Minibinder variants against 2,3-dihydro-2,3-dihydroxybenzoate synthetase

The target is 2,3-dihydro-2,3-dihydroxybenzoate synthetase from Rhodobacterales.

Target sequence: MTLTTTSTAPDRDWLSARLNSLLEDEGPIDPTESLIYYGLDSLRVMKLAAELNAHGIHVGFEDLAREPTLDAWTALIDARRDG

Starting binder sequence: SWLSERTKQNIRYLIQAIEYFLRLIREGRAKDPKYVRTIITFIIKGYIRLVRSIEEDREAELANN

Structure prediction before any mutation:
Amino acid sequence: MTLTTTSTAPDRDWLSARLNSLLEDEGPIDPTESLIYYGLDSLRVMKLAAELNAHGIHVGFEDLAREPTLDAWTALIDARRDG
Amino acid sequence: SWLSERTKQNIRYLIQAIEYFLRLIREGRAKDPKYVRTIITFIIKGYIRLVRSIEEDREAELANN
């Protein structure tokens, strides 16, 4: 009941962990570098978007492809979670 | 079918990304070359990953024989 972890919206820590898993641990992610250089592709982006939508954060491929960086996606997630 | 559920979902994801790009073109919203290149690059890399996913499924099928 203590602000249940299932209601914890994805945040930067969640995103970082998810990206590390998706990118097969290519090493530390530079938060300003294009995730394409780390091997990200449309399948992974679509999967991530679906996971974010399942947590009530409504983002699509178009949003994520606009600036595919950890920093930009963190900002997008924060804006769409907080309203 | 010997295609895994993972590969089937990857096919659906690739189709969705391609359909988004085609809609962007039809609606005249493909104006920023950097954005267009990013979308195309994501799709190309997605195709490559899908091919690998299919090959992995084929290898798994052969190993079960």

All structures and outcomes here are computed predictions, untested by experiment.

Trial 1 swaps R to Q at position 49, in the binder's second helix. R49 forms a salt bridge with target D41 and lies against target L43 and the similarly charged R44. From what the model says, the swap likely has little effect on binding, so the starting binder remains the parent sequence. Q49 touches only D41. Losing the salt bridge may offset the relief from repulsion.

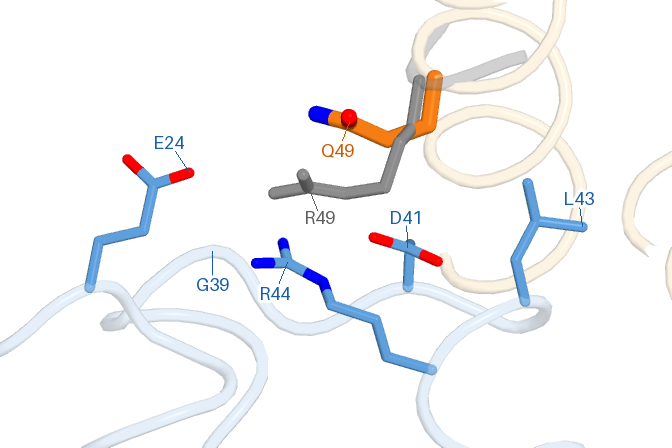
R to Q at position 49 near target D41, L43 and R44, with the old side chain gray, the new one orange and target residues blue. Only one of the repeated predictions is pictured each time, with dashes for its possible hydrogen bonds; a bond that most other predictions lack is treated as absent in the text.

Trial 2 swaps I to Q at position 43, where the isoleucine grazes target S42. The binder with this swap is predicted to roughly match the parent sequence, which stays. Glutamine only brushes target S42 and F61, while binder Y20 gains target M46. Position 43 may be too peripheral here to matter much.

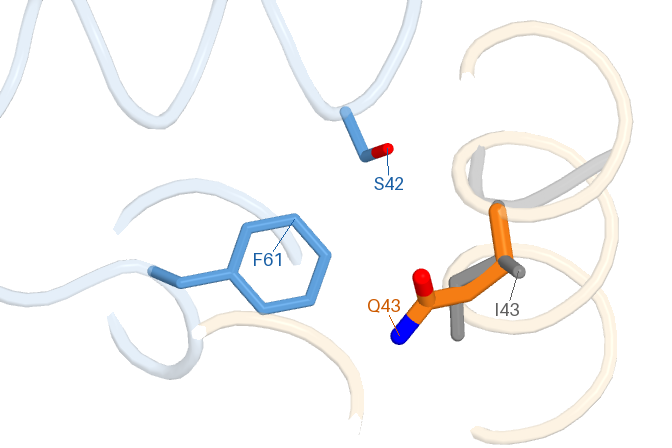
I to Q at position 43, beside target S42 and F61.

Trial 3 changes the first helix: N to W at position 10, Y to N at 13 and A to I at 17. N10 touches target L43, Y13 covers target L43, M46 and K47, and A17 meets target F61. For this variant, predicted affinity declines sharply, and the swaps are dropped. The model cannot place the binder reliably, so no contacts explain the loss.

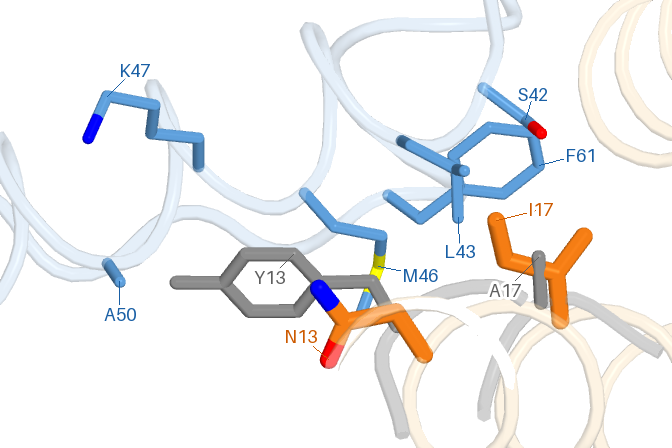
Y to N at position 13 and A to I at 17, with target L43, M46, K47 and F61.

Trial 4 swaps Y to A at position 20, R to S at 49 and L to Y at 50. Y20 rests on target F61 and E62, R49 pairs with target D41, and L50 grazes target L43. Were the binder to take on all three, the predicted result would be a large improvement in binding. This becomes the parent sequence. A20 keeps F61, S49 hydrogen-bonds to D41, Y50 remains marginal, and binder I43 now reaches F61. Less bulk may let the helices settle better, with no arginine facing target R44, but no single swap can be credited.

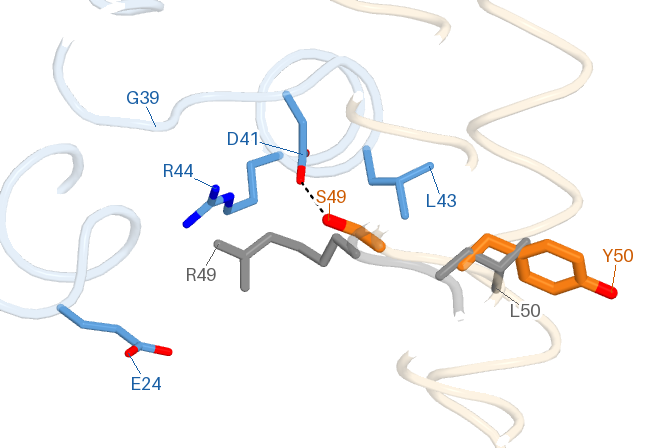
R to S at position 49 and L to Y at 50, with target D41, L43 and R44.

Trial 5 swaps Y to H at position 13, D to R at 32 and Y to I at 35. Y13 covers target L43, M46 and K47, and loop residue D32 grazes target R66. Y35 hydrogen-bonds to the target's E62 backbone and leans on its A65 and R66. Swap these in and the binder ends up much weaker in the prediction, so none is kept. H13 retains its partners and binder I39 gains A65, but I35 touches only R66, and R32 brings a positive charge near that arginine. Repulsion and the lost hydrogen bond are plausible causes.

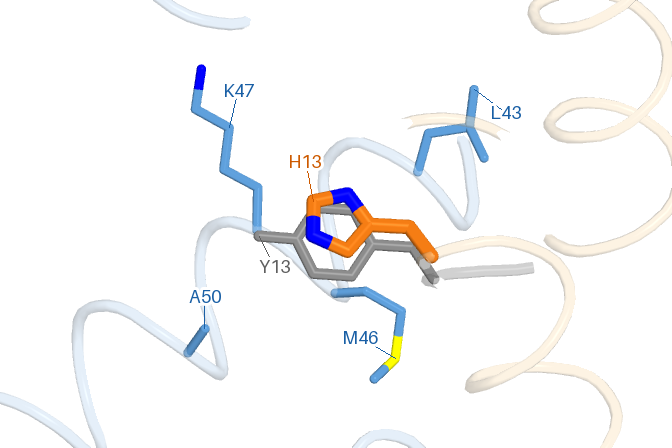
Y to H at position 13, with target L43, M46 and K47.

Trial 6 swaps L to I at position 24, a first-helix residue lying against target E62. Given this swap, the variant is expected to about equal the parent sequence in binding, and is not adopted. I24 keeps E62, though binder I43 loses target F61. The two similar side chains seem interchangeable here.

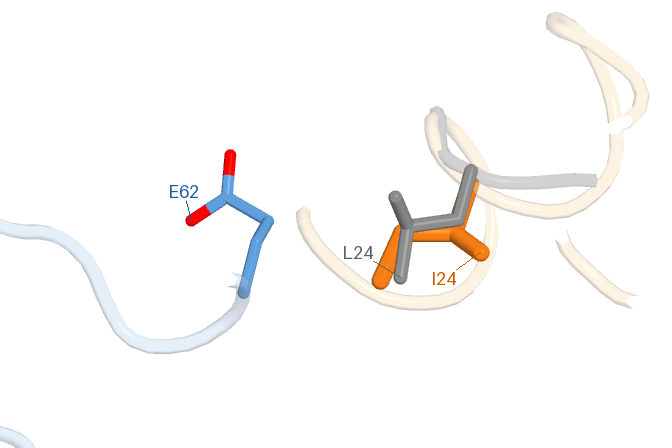
L to I at position 24, beside target E62.

Trial 7 swaps A to S at position 20, which touches target F61. The model suggests that binding is likely unaffected, and the parent sequence stays. S20 holds the same contact, probably because it is nearly as small as alanine.

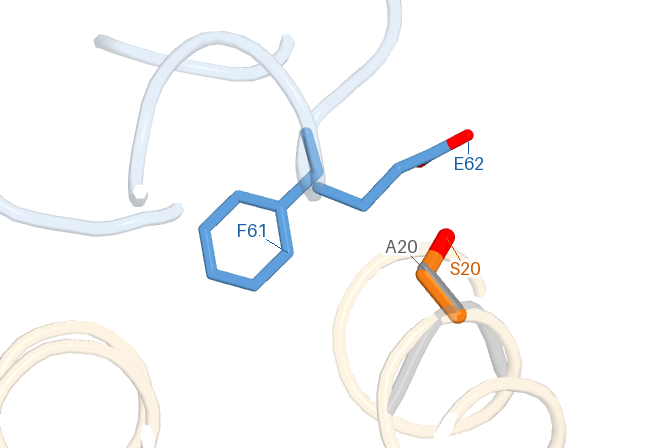
A to S at position 20, with target F61 and E62.

Trial 8 swaps Y to W at position 13, D to E at 32 and I to R at 39. Y13 spans target L43, M46 and K47, D32 skims target R66, and I39 sits against target F61. The binder with these swaps is predicted to greatly underperform the parent sequence and is set aside. No dependable bound structure emerges. Putting a charge against F61 could be costly, but there are no contacts to confirm it.

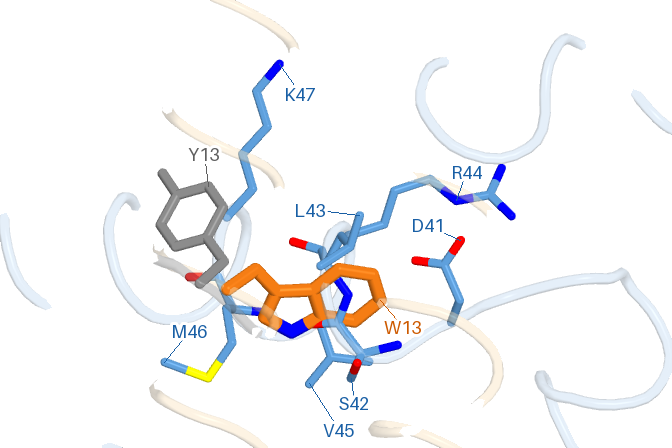
Y to W at position 13, overlaid on the parent's pose near target L43, M46 and K47.

Trial 9 swaps N to L at position 10, L to F at 14 and I to L at 43. N10 and L14 touch target L43, and I43 touches target F61. For this variant, computed affinity falls steeply, and the parent sequence stays. L10 and F14 keep their partner, while the new leucine at 43 loses F61 and only grazes target S42. These modest changes do not readily explain so large a loss.

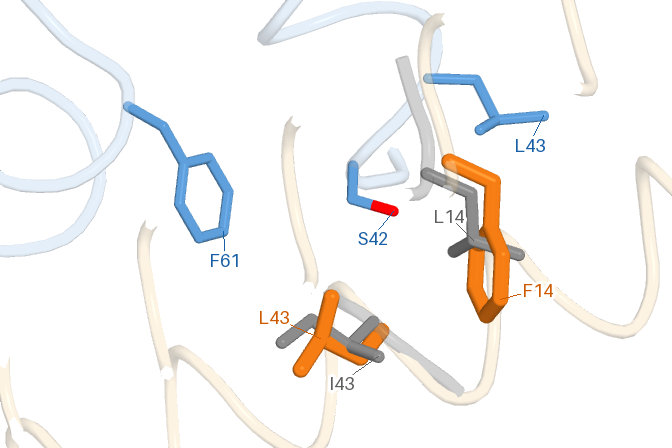
L to F at position 14 and I to L at 43, with target S42, L43 and F61.

Trial 10 swaps N to L at position 10, Y to L at 35 and I to L at 43. N10 meets target L43, Y35 meets target E62, A65 and R66, and I43 meets target F61. Were the binder to take these on, the expected result would be a large loss of binding, so they are dropped. L10 keeps its contact and L35 keeps A65 and R66, but the hydrogen bond to E62 disappears, as does position 43's contact with F61. These losses may outweigh a new salt bridge from binder R29 to E62.

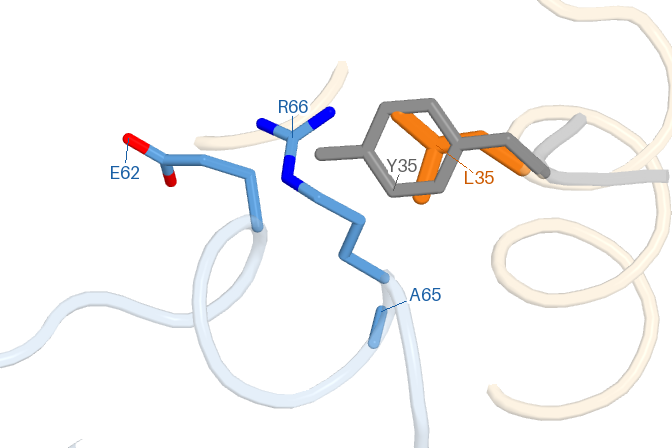
Y to L at position 35, with target E62, A65 and R66.

Trial 11 swaps F to A at position 42. This second-helix phenylalanine nestles among target I36, L40, D41, S42, V45, F61, A65 and P68, and its backbone hydrogen-bonds to target S42. Swap in alanine and the modelled binder ends up weaker, so F42 stays. A42 preserves the hydrogen bonds but reaches only I36, S42 and F61. Binder I43 loses F61, and binder K45 trades packing against I36 for a hydrogen bond to its backbone. The largely hydrophobic pocket is probably underfilled.

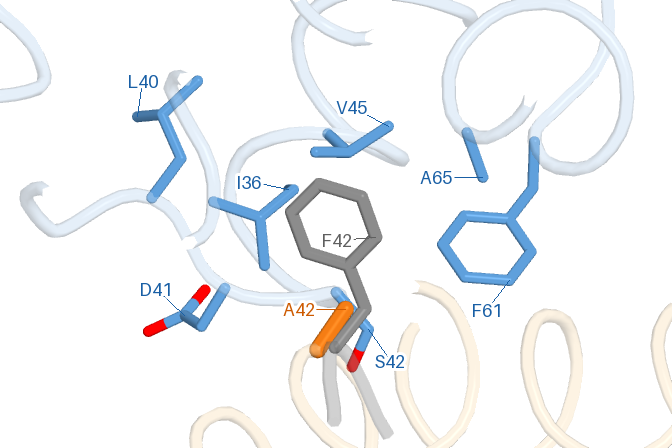
F to A at position 42, among target I36, L40, S42, V45 and F61.

Trial 12 swaps Y to F at position 13, A to V at 20 and Y to I at 35. Y13 lies over target L43, M46 and K47, A20 touches target F61, and Y35 bonds to the target's E62 backbone. Given these swaps, the variant is expected to fall far short of the parent sequence in binding, and is discarded. F13 keeps its partners, V20 adds E62, and binder I39 gains target A65, but I35 touches only target R66. As in trials 5 and 10, the missing Y35 hydrogen bond is a suspect.

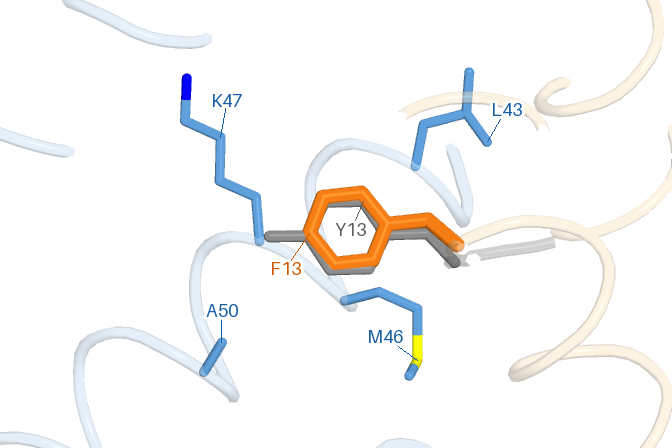
Y to F at position 13, with target L43, M46 and K47.

Trial 13 swaps A to D at position 17, Y to Q at 35 and G to W at 46. A17 touches target M46 and F61, Y35 bonds to target E62, and G46 skims target D41, S42 and L43. From what the model says, the combination likely diminishes binding greatly, and it is not kept. The binder's placement is too uncertain to give contacts. A buried charge at 17 or crowding at 46 could contribute, as could losing Y35.

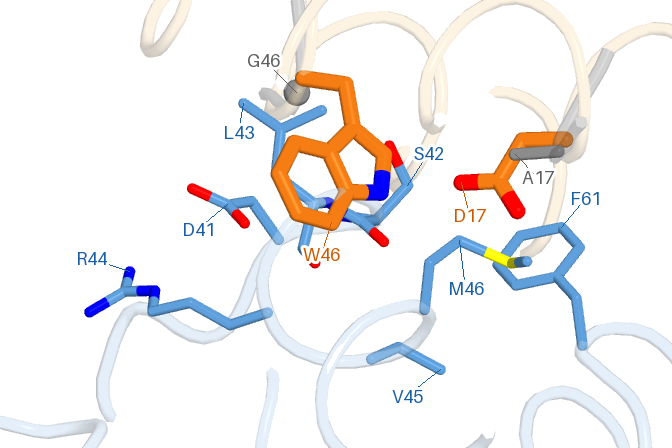
A to D at position 17 and G to W at 46, overlaid on the parent's pose near target D41, S42, M46 and F61.

Trial 14 swaps F to L at position 42, where the ring fills the pocket lined by target I36, L40, V45 and F61. The binder with leucine is predicted to outbind the parent sequence and takes its place. L42 keeps the backbone hydrogen bonds and every partner except target P68. Binder T38 loses target A65, and binder I43 loses F61. The contacts alone do not explain the gain, though leucine may fit the pocket more comfortably while still filling it.

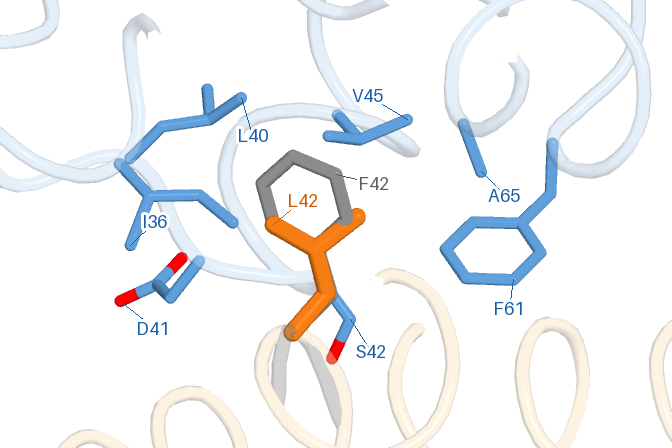
F to L at position 42, among target I36, L40, S42, V45 and F61.

Trial 15 swaps K to H at position 45, which lies against target I36 and D41. For this variant, predicted affinity holds about steady, and K45 stays. H45 touches only D41, suggesting that the lysine's contact with I36 adds little.

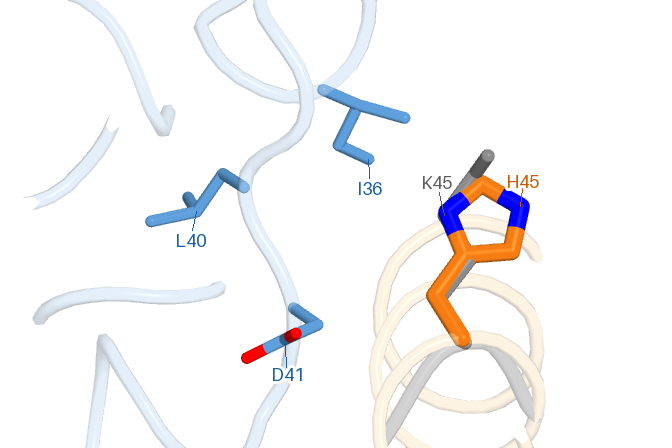
K to H at position 45, with target I36, L40 and D41.

Trial 16 swaps N to I at position 10, L to N at 24 and K to R at 45. N10 touches target L43, L24 touches target E62, and K45 touches target I36 and D41. Were the binder to adopt these, the computed result would be a large loss of binding, so the parent sequence stands. I10 keeps L43, and N24 adds a hydrogen bond to E62. R45 leaves I36, lies along target G39 and D41, and bonds to the target's L40 backbone. The cause is unclear, though new hydrogen bonds may not repay the cost of displacing water.

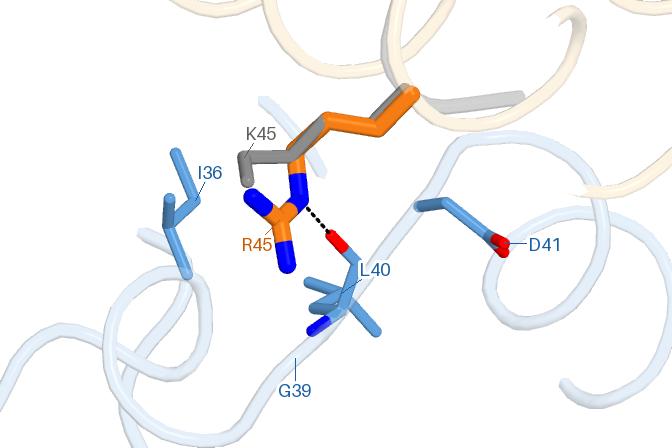
K to R at position 45, with target I36, G39, L40 and D41.

Trial 17 swaps N to L at position 10, Q to D at 16 and A to G at 17. N10 meets target L43, Q16 meets target M46, and A17 meets target M46 and F61. Swap these in and the binder is predicted to bind much like the parent sequence, which is retained. L10 and D16 keep their partners, while G17 only brushes its own. Leucine at 10 thus seems tolerable, shifting suspicion to the other swaps in trials 9 and 10.

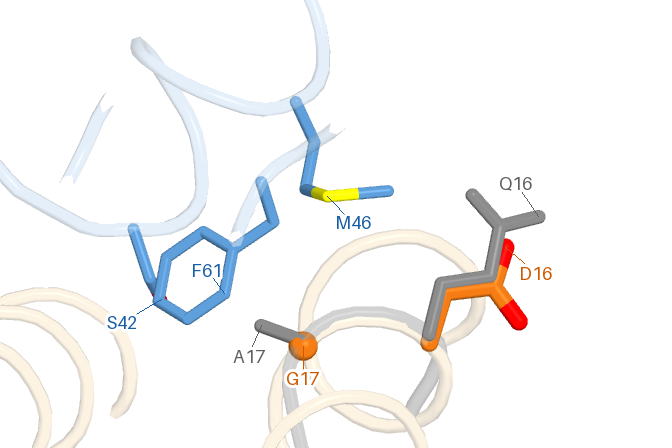
A to G at position 17 and Q to D at 16, with target S42, M46 and F61.

Trial 18 swaps L to S at position 42, where leucine occupies the pocket around target I36, L40, V45 and F61. Given serine, the variant is expected to fall short of the parent sequence in binding, so leucine stays. The serine keeps the backbone hydrogen bonds but touches only target D41 and S42, while binder K45 gains a hydrogen bond to the I36 backbone. As with alanine, hydrogen bonds apparently cannot make up for an unfilled pocket.

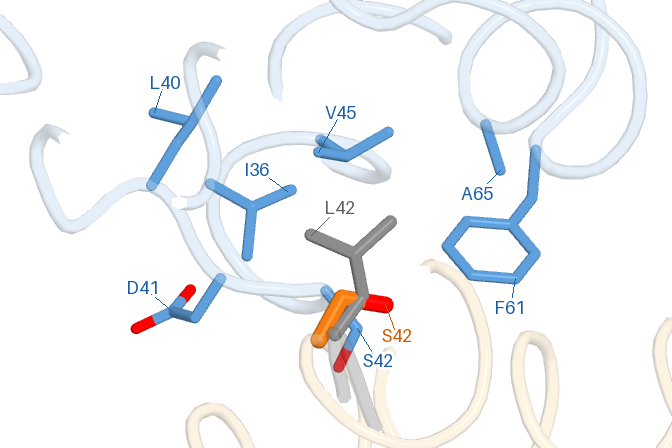
L to S at position 42, among target I36, D41, S42, V45 and F61.

Trial 19 swaps Y to N at position 13, L to S at 24 and R to V at 29. Y13 covers target L43, M46 and K47, while L24 touches target E62 and loop residue R29 grazes it. By the model's account, these swaps likely weaken binding severely, and they are dropped. N13 loses K47, and neither S24 nor V29 holds a lasting contact, although binder I39 gains target A65. Reduced coverage along the first helix may be responsible.

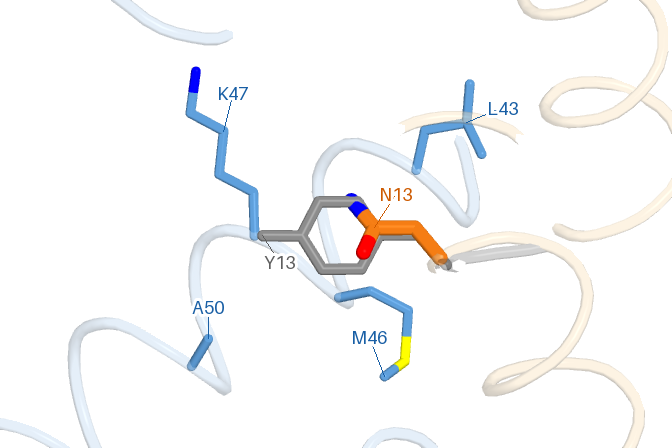
Y to N at position 13, with target L43, M46 and K47.

The best design overall comes from trial 14 and carries Y to A at position 20, F to L at 42, R to S at 49 and L to Y at 50. It is predicted to bind far better than the start, with a confidently modelled interface.

Final binder sequence: SWLSERTKQNIRYLIQAIEAFLRLIREGRAKDPKYVRTIITLIIKGYISYVRSIEEDREAELANN

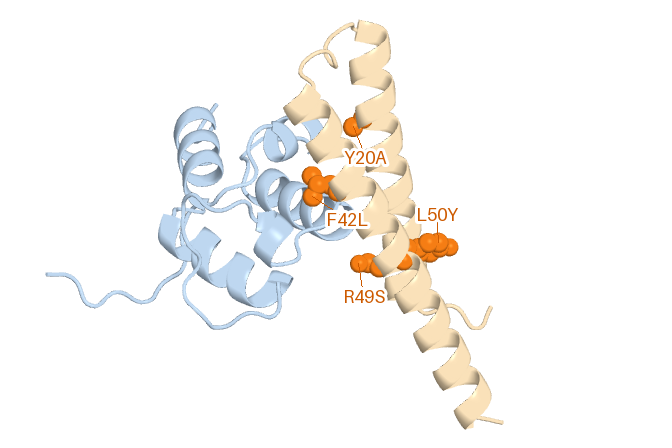
The final complex, with the target pale blue, the binder pale orange and side chains that differ from the start as orange spheres.

The predictions favor a binder whose position 42 fills the pocket of target I36, L40, V45 and F61 while its backbone hydrogen-bonds to target S42. Leucine does better there than phenylalanine, and alanine and serine both cost predicted binding. They also favor a small residue at 20 against target F61, together with S49 bonding to target D41 and tyrosine at 50, a benefit seen only as a set. Binder Y35, bonded to the target's E62 backbone, and Y13, over target L43, M46 and K47, look worth keeping: every variant replacing either fares far worse, though always with other swaps present.

Single swaps at binder positions 24 (isoleucine), 43 (glutamine) and 45 (histidine) make little difference. On the weaker evidence of combined swaps, the predictions argue against charges facing target F61 from positions 17 or 39, a positive charge at 32 beside target R66, leucine at 43, and bulky side chains in place of A17 or G46.